# Tuning an antibody Fv against a rhodanese domain protein

The target is a rhodanese domain-containing protein from Thermodesulfobacteriota. Every structure and binding outcome here comes from a prediction model, with nothing measured experimentally.

Target: MLRIISSFVGLLISVLPGHAEDDVNIIDIVQTDRLLQDGAVFIDNRLEQKFFLGHIKGAVNLPFFVENDPGNKMTRENLFKAIGDKETVVFYCTGNQRAYHALKQAKQWGVSAEMYWYKNGFEEWKMLKKKIVD

Starting Fv: VH: QVQLQQSGAELVKPGASVKLSCKASGYTFTDYDMQWVKQRPGQGLEWIGEIEPDGNNINYNQKFKGKATLTVDTSSSTAYMQLSSLTSEDSAVYYCANLESFDLYWGQGTTLTVSS VL: DVVMTQTPLSLPVSLGDQASISCRSSQSFVGKRSKYGLHWYLQKPGQSPKLLIYKVSNRNSGVPDRFSGSGSGTDFTLKISRVEAEDLGVYFCSQLLRERYTFGGGTKLEIK

Modelled complex:
């Protein structure tokens, strides 16, 4: 899987062994805003308390935990319900790796929608004074 | 078994700084923010602030801005709080806590005594 | 800012008595949303706080059924139906508001 990455002459510049972003579509704030306007499903993987204090309009809160915590709402059932028949889903959290791990889990469940990771997350959204709802 | 193990008691002089530690074990450190709480003798609890486990987002109670500095070392699952320009008002027990999990864990507390 | 007021500050009892402790928030919109953050703790001498009741009325694991919590809006109550020696200590309520945890001033449950 990762092996071929680094030795690929000229075309492999950005591929590193163990690179967290290998198979994930990362988007910036401009692309994120466009997908929001286009009706993509937004999944907020932050803890419930953070979501109630403010989030991206229309986002569905599916808190993701590595361990089995009763507050973990990032389940196959909940994600598939949130996506419904939509073709595009965006995952975000505060700006750390939580949403990346949630997206990887979604890939393992066979989500057919196009999946994107808004890597810089809600902290960037706030810093650039984008619209926040509660 | 979740455990928040705090550093030992401190006796310091006014004007000094001190750095308190809180080592987490028994849960996934990166799943939760770490909170810090102050309790002076015979008084209630005051929330100082919280820090994300990767150190990138810190939320302070305004009262403690400039007094407390929160950091983490993710590789050792350890949170730190530095208190600066100490006065007798800083003499207290300081707790680290995980107030975001359903089980709500507290460390055992670190007693800080500021005395001339 | 929001203030959590606990009454009474001291509650002397005899073993076997019923005890009632009140916690009031200074702001009414704290109501239903505050359920996620409204908890009750017992702190025994020399120990850290221990969770008794979470989300207003849910007993934590291992907490006896003589403890109950209730309330809504701005007013919340912790009751102990029959006080036992192990129940003595200081009780605190807590609430999460606007990214800040706020604690009540404490109620010391002690023997008459």
């Amino acid at each position: 899987m990762l092996r071929i990455i680094s030795s690929f002459v000229g075309l492999l510049i950005s591929v590193l062994p163990g690179h967290a972003e290998d198979d994930v579509n990362i988007i910036d704030i401009v692309q994120t805003d466009r997908l929001l306007q286009d009706g993509a499903v937004f999944i907020d993987n932050r803890l419930e308390q953070k979501f109630f204090l403010g989030h991206i309009k229309g986002a569905v809160n599916l808190p993701f935990f590595v361990e089995n915590d009763p507050g973990n709402k990032m389940t196959r059932e909940n994600l598939f319900k949130a996506i419904g028949d939509k073709e595009t889903v965006v995952f975000y959290c505060t700006g750390n790796q939580r949403a990346y791990h949630a997206l990887k889990q979604a890939k393992q469940w066979g989500v057919s929608a196009e999946m994107y990771w808004y890597k810089n997350g809600f902290e960037e959204w706030k810093m650039l004074k984008k619209k926040i709802v509660d | 078994q979740v455990q928040l193990q705090q550093s030992g008691a401190e006796l310091v002089k006014p004007g000094a700084s001190v750095k308190l530690s809180c080592k987490a074990s028994g849960y996934t450190f990166t799943d939760y923010d770490m909170q810090w709480v102050k309790q002076r003798p015979g008084q209630g609890l005051e929330w100082i602030g919280e820090i994300e486990p990767d150190g990138n987002n810190i939320n302070y109670n305004q009262k403690f801005k400039g007094k407390a500095t929160l950091t983490v070392d993710t590789s050792s699952s350890t949170a730190y709080m530095q208190l600066s320009s100490l006065t007798s008002e800083d003499s207290a027990v300081y707790y680290c806590a995980n107030l975001e999990s359903f089980d709500l864990y507290w460390g055992q507390g670190t007693t800080l005594t500021v005395s001339s | 800012d929001v203030v959590m007021t606990q009454t009474p500050l001291s509650l002397p009892v005899s073993l076997g008595d019923q005890a009632s402790i009140s916690c009031r928030s200074s702001q009414s919109f704290v109501g239903k949303r505050s359920k996620y953050g409204l908890h009750w703790y017992l702190q025994k001498p020399g120990q850290s706080p221990k969770l008794l009741i979470y989300k207003v009325s849910n007993r934590n694991s291992g907490v006896p059924d003589r403890f109950s919590g209730s309330g809504s809006g701005t007013d919340f109550t912790l009751k102990i139906s029959r006080v036992e020696a192990e129940d003595l200590g200081v009780y605190f309520c807590s609430q999460l508001l606007r990214e800040r945890y706020t604690f009540g001033g404490g109620t010391k449950l002690e023997i008459k």

HC and LC mark the antibody's heavy and light chains, each numbered sequentially.

In the starting design, HC Asp33, Glu50 and Glu100 form salt bridges with target Lys50. HC Asp31 and Tyr32 rest against target Phe65, while HC Glu52 hydrogen-bonds to target Thr94 and Asn96. The LC loops cover target Glu48, Gln49, Phe52 and Leu53. This is the first working design, and each variant is built on and compared with the working design of the moment.

## 1. HC p.Glu50Asp / LC p.Tyr101Leu

Predicted affinity decreases. HC Glu50 in CDR-H2 pairs with target Lys50, and LC Tyr101 in CDR-L3 hydrogen-bonds to target Gln49. Aspartate has less reach and leucine lacks a hydroxyl, but the variant has no reliable pose to show which matters.

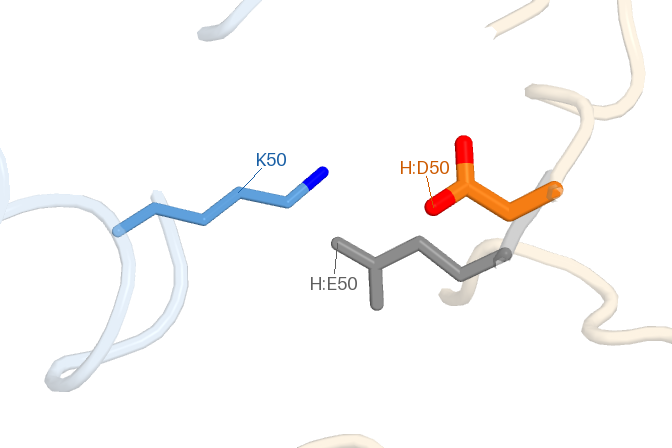
HC p.Glu50Asp beside target Lys50, with the old side chain gray, the new one orange and target residues blue. In every panel, a dashed line is a polar contact in that particular model; the description keeps to bonds found in a majority of the models.

## 2. HC p.Thr28Ser

Predicted affinity is essentially unchanged. In CDR-H1, threonine touches target Val66 and Glu67, while serine keeps only Glu67. The methyl group seems dispensable, though the substitution is not kept.

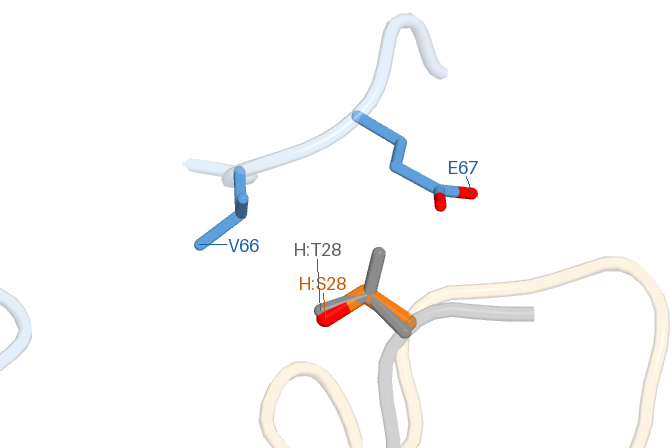
HC p.Thr28Ser with target Val66 and Glu67.

## 3. HC p.Tyr27Asn / HC p.Tyr32Glu

This CDR-H1 pair is expected to hurt. HC Tyr27 only grazes target Glu67, but HC Tyr32 lies against target Phe65 and hydrogen-bonds to Asp69. No dependable pose emerges. Glutamate may be repelled by that aspartate, or losing HC Tyr27 may unsettle the loop.

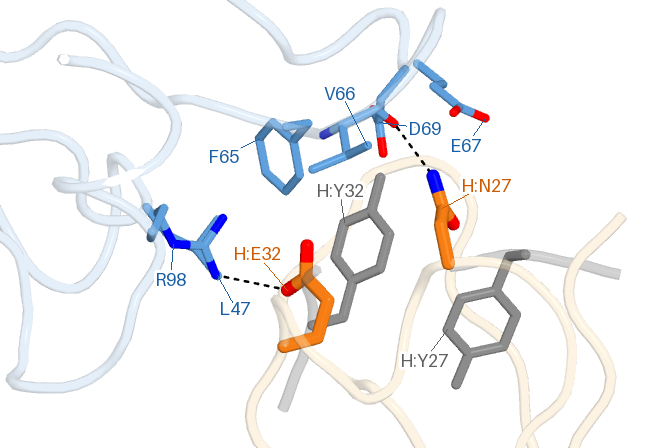
HC p.Tyr32Glu and p.Tyr27Asn near target Phe65, Glu67 and Asp69.

## 4. HC p.Asp31Arg / HC p.Asn57Val

The variant is less likely to bind, by the model. HC Asp31 in CDR-H1 contacts target Phe65, Val66 and Arg98, whereas HC Asn57 in CDR-H2 skims target Thr94 and Glu123. A positive charge near target Arg98 could be unfavorable, but the new pose is too uncertain to tell.

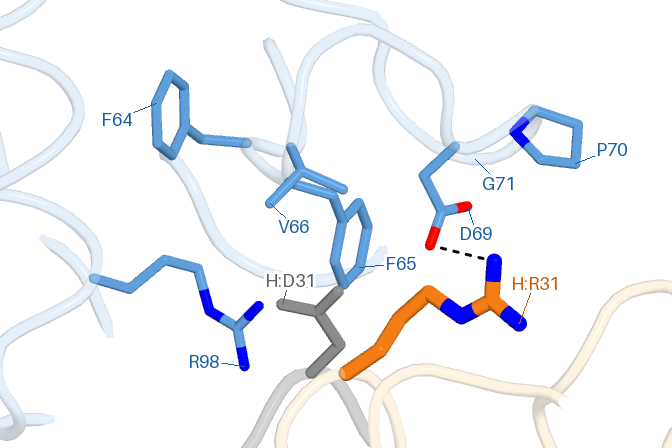
HC p.Asp31Arg near target Phe65, Val66 and Arg98.

## 5. HC p.Gly55Ala / LC p.Arg98Lys

Predicted affinity increases. Glycine in CDR-H2 has no lasting contact, but alanine's methyl meets target Asn96, as does neighboring HC Asp54. In CDR-L3, lysine brushes target Leu53 just as arginine does. The added packing plausibly helps, although neither substitution is tested alone. The gain comes despite HC Glu50 losing its bridge to target Lys50, and both substitutions enter the working design.

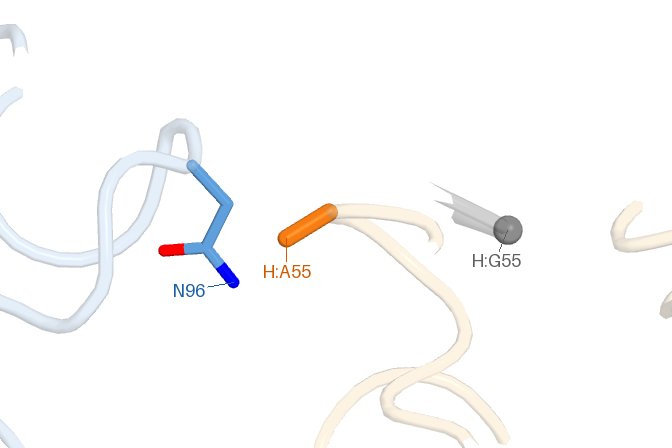
HC p.Gly55Ala beside target Asn96, with the old binder laid onto the new pose.

## 6. LC p.Leu97His

The predicted effect is negative. This CDR-L3 leucine makes no consistent target contact, and the histidine variant cannot be placed with confidence. The contacts leave the loss unexplained.

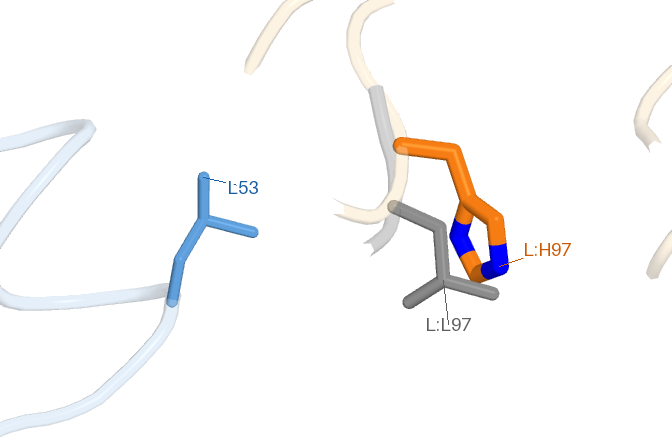
LC p.Leu97His near target Leu53.

## 7. HC p.Thr30Ser / LC p.Leu96Arg

This variant is predicted to bind more tightly. HC position 30 in CDR-H1 stays at the fringe of target Arg98. In CDR-L3, arginine preserves leucine's packing against target Gln49 and Leu53 and adds a hydrogen bond to Gln49. A long stem with a polar tip seems to suit this mixed surface, though the serine may contribute. Both are carried forward.

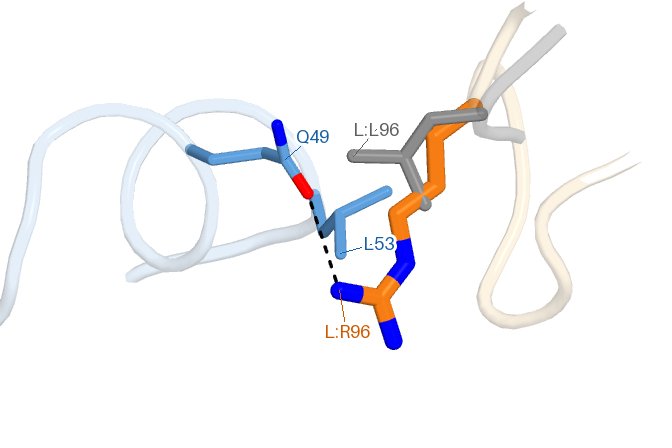
LC p.Leu96Arg with target Gln49 and Leu53.

## 8. HC p.Tyr32Trp / HC p.Glu52Arg

Predicted affinity decreases sharply, and no credible pose remains. In the working design, HC Tyr32 contacts target Leu47, Phe65 and Asp69, while HC Glu52 in CDR-H2 bridges to target Lys50 and hydrogen-bonds to Thr94 and Asn96. Charge reversal beside the lysine is a likely problem, and tryptophan's bulk may compound it.

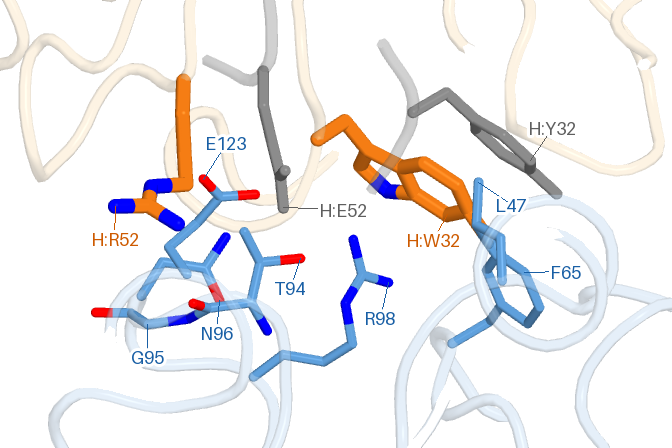
HC p.Glu52Arg and p.Tyr32Trp among target Leu47, Phe65, Thr94, Asn96 and Arg98.

## 9. HC p.Leu99Gln / LC p.Ser34Tyr

The model predicts weaker binding. HC position 99 in CDR-H3 still grazes target Gln49, and LC position 34 in CDR-L1 still lacks a steady partner. The cost appears indirect: packing on target Leu47 and Pro70 is lost, and LC Arg96 approaches the like-charged target Lys50, although HC Glu50 regains its salt bridge.

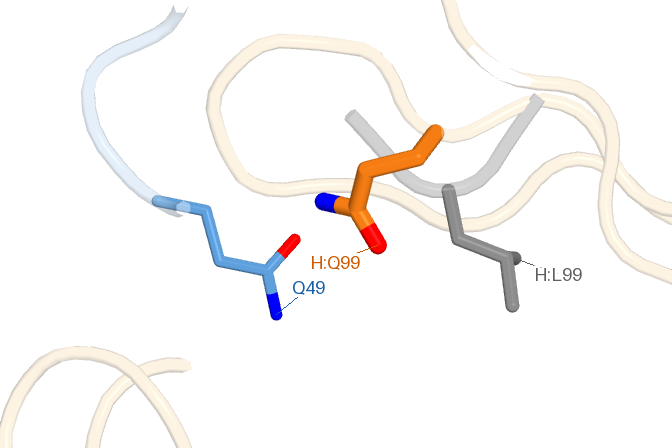
HC p.Leu99Gln beside target Gln49.

## 10. HC p.Glu52Tyr / LC p.Lys32Phe

These substitutions are expected to hurt. Tyrosine packs against target Thr94 and Asn96 and hydrogen-bonds to Asn96 and Arg98, but gives up the salt bridge to Lys50. In CDR-L1, phenylalanine exchanges a faint contact with target Asp134 for packing on Phe52. The new contacts may not repay the lost charge pair.

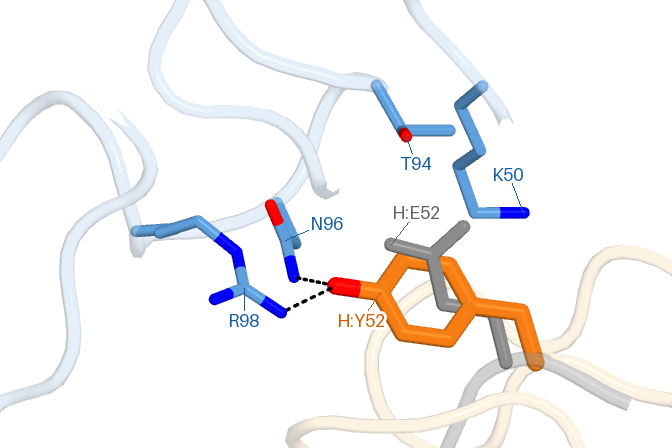
HC p.Glu52Tyr with target Lys50, Thr94, Asn96 and Arg98.

## 11. HC p.Asn57Val / LC p.Arg96Leu

Predicted affinity falls. Valine touches target Glu123 as asparagine does. The restored leucine retains packing on target Gln49 and Leu53 but cannot hydrogen-bond to Gln49. This fits a role for arginine's polar tip, without clearing the valine.

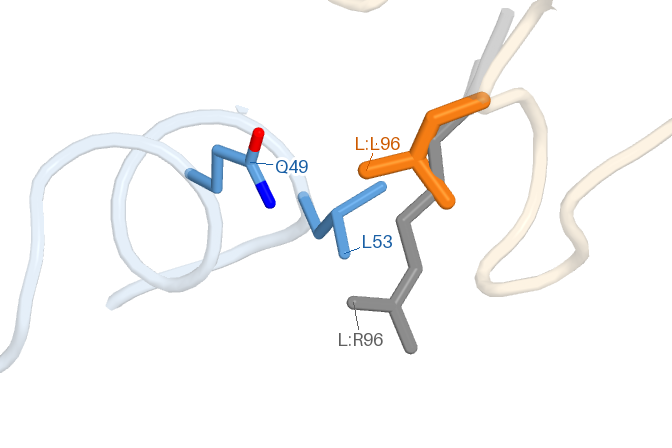
LC p.Arg96Leu with target Gln49 and Leu53.

## 12. HC p.Ser30Asn / LC p.Tyr101Glu

The predicted effect is about neutral. HC position 30 remains marginal to target Arg98. Glutamate loses tyrosine's contacts with target Gln49, and LC Arg96 loses its hydrogen bond there too. New bonds from LC Tyr36 to the target Gln49 backbone and from HC Asp54 to target Asn96 may compensate. The working design stands.

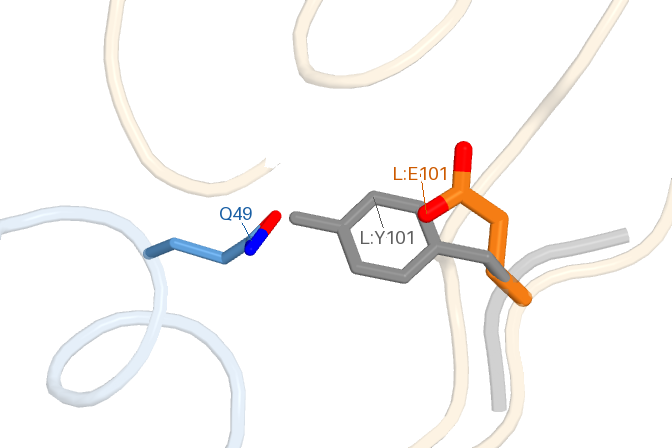
LC p.Tyr101Glu near target Gln49.

## 13. LC p.Lys55Ser / LC p.Lys98Val

Binding is predicted to weaken. LC Lys55 in CDR-L2 forms a salt bridge with target Glu48, which short, neutral serine cannot replace. Valine, like the lysine before it, only skims target Leu53. The lost bridge is a plausible cause, alongside LC Arg96 losing its hydrogen bond to target Gln49.

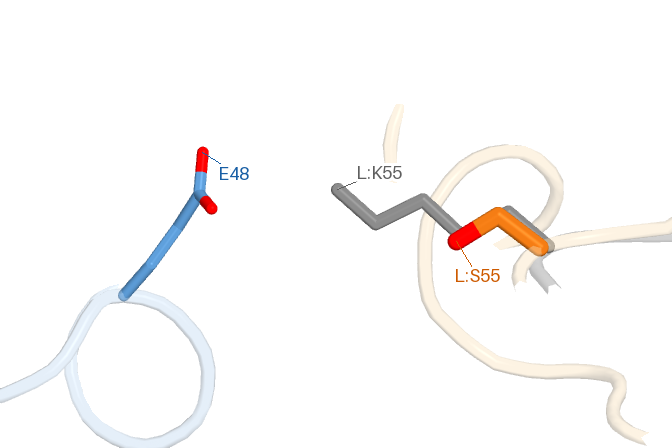
LC p.Lys55Ser near target Glu48.

## 14. HC p.Asp31Phe

The substitution is expected to hurt. The ring extends packing from target Phe65 to Phe64, Arg98 and His101, and the backbone hydrogen bond to Arg98 survives. However, the negative charge near that arginine disappears, as does the bond from LC Arg96 to target Gln49. Broader contact alone does not raise predicted affinity.

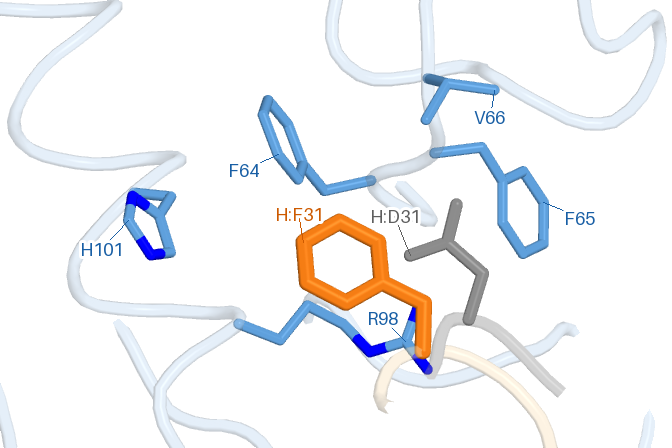
HC p.Asp31Phe among target Phe64, Phe65, Arg98 and His101.

## 15. HC p.Tyr32Asn / HC p.Glu52Leu

By the model, binding becomes less likely. Asparagine loses tyrosine's contacts with target Leu47, Phe65 and Asp69, merely brushing Arg98. Leucine packs against target Thr94 and Asn96 without glutamate's hydrogen bonds or bridge to Lys50. Either loss could be responsible, and HC Asp103 also moves near the like-charged target Asp69.

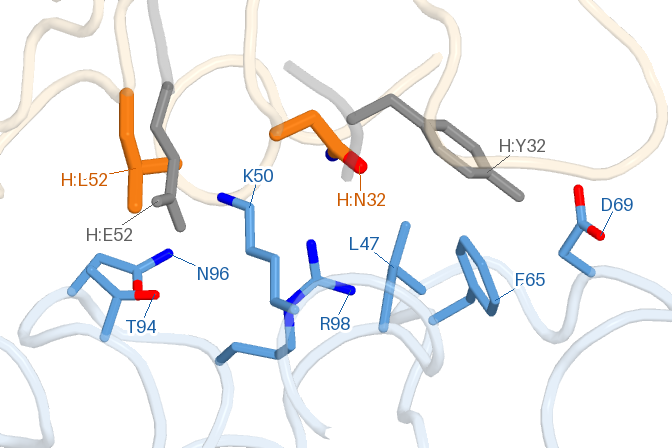
HC p.Glu52Leu and p.Tyr32Asn near target Lys50, Phe65, Asp69, Thr94 and Asn96.

## 16. HC p.Tyr32Gln / HC p.Asn57Phe

Predicted affinity holds roughly steady. Glutamine keeps only faint contact with target Leu47, Phe65 and Asp69, while phenylalanine spreads from target Glu123 onto Thr94 and Gly95. A gain in CDR-H2 may offset a loss in CDR-H1, so HC Tyr32 is not indispensable. Neither substitution is kept.

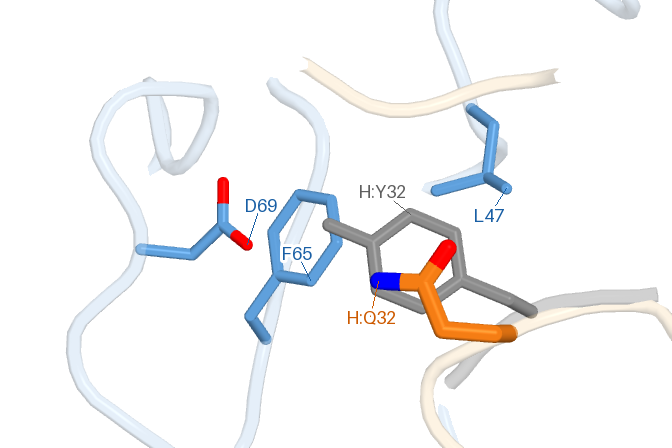
HC p.Tyr32Gln with target Leu47, Phe65 and Asp69.

## 17. LC p.Gly37Phe

Predicted affinity increases. Glycine in CDR-L1 has no stable target contact, whereas phenylalanine packs against target Gln49, Phe52 and Leu53, apparently filling space over a largely hydrophobic patch. LC Arg96 cedes its packing on target Gln49 but keeps the hydrogen bond, and the HC Leu99 backbone gains one to the same residue. The gain belongs to this lone substitution, which joins the working design.

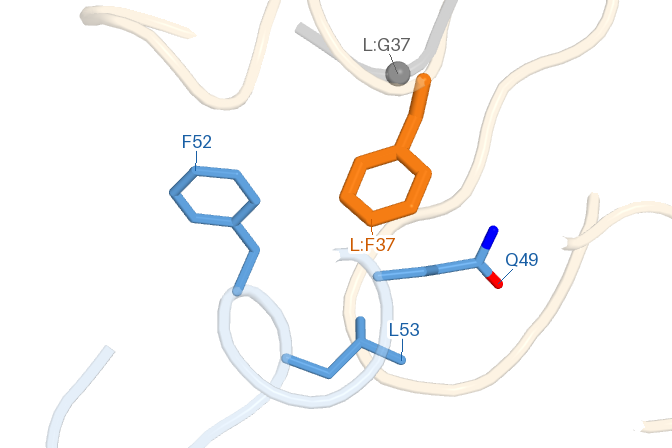
LC p.Gly37Phe with target Gln49, Phe52 and Leu53.

## The resulting design

Variant 17 is the best overall, carrying HC p.Thr30Ser / HC p.Gly55Ala / LC p.Gly37Phe / LC p.Leu96Arg / LC p.Arg98Lys. It is predicted to bind far more tightly than the start, with moderate confidence in the modelled interface.

Final Fv: VH: QVQLQQSGAELVKPGASVKLSCKASGYTFSDYDMQWVKQRPGQGLEWIGEIEPDANNINYNQKFKGKATLTVDTSSSTAYMQLSSLTSEDSAVYYCANLESFDLYWGQGTTLTVSS VL: DVVMTQTPLSLPVSLGDQASISCRSSQSFVGKRSKYFLHWYLQKPGQSPKLLIYKVSNRNSGVPDRFSGSGSGTDFTLKISRVEAEDLGVYFCSQRLKERYTFGGGTKLEIK

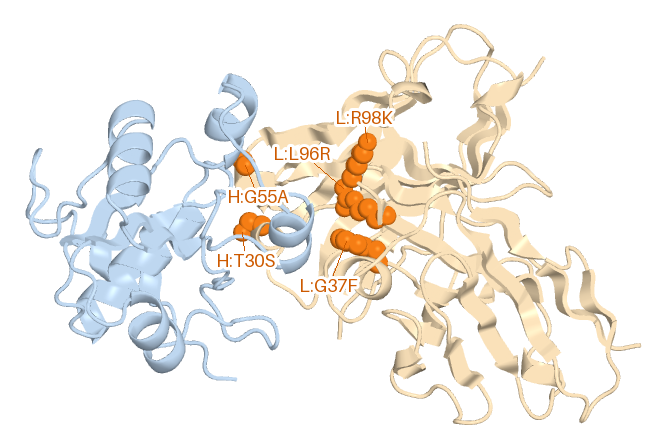
The final complex, with the target pale blue, the binder pale orange and side chains that differ from the start as orange spheres.

## What this target wants

The predictions favor acidic side chains around target Lys50, supplied by HC Asp33, Glu52 and Glu100. Over target Gln49, Phe52 and Leu53, they favor an aromatic ring at LC 37 and a long hydrogen-bond donor at LC 96. Tyrosine at HC 32 suits target Leu47, Phe65 and Asp69, and a small methyl at HC 55 fits against target Thr94 and Asn96. HC 28, HC 30 and LC 101 appear more tolerant.

The predictions argue against bulky replacements for HC Asp31 and against removing HC Glu52, though the latter is only ever changed alongside another residue. Losing LC Lys55 and putting histidine at LC 97 also look unfavorable. Overall, they favor adding packing where a glycine leaves room while preserving the charge pairing around target Lys50.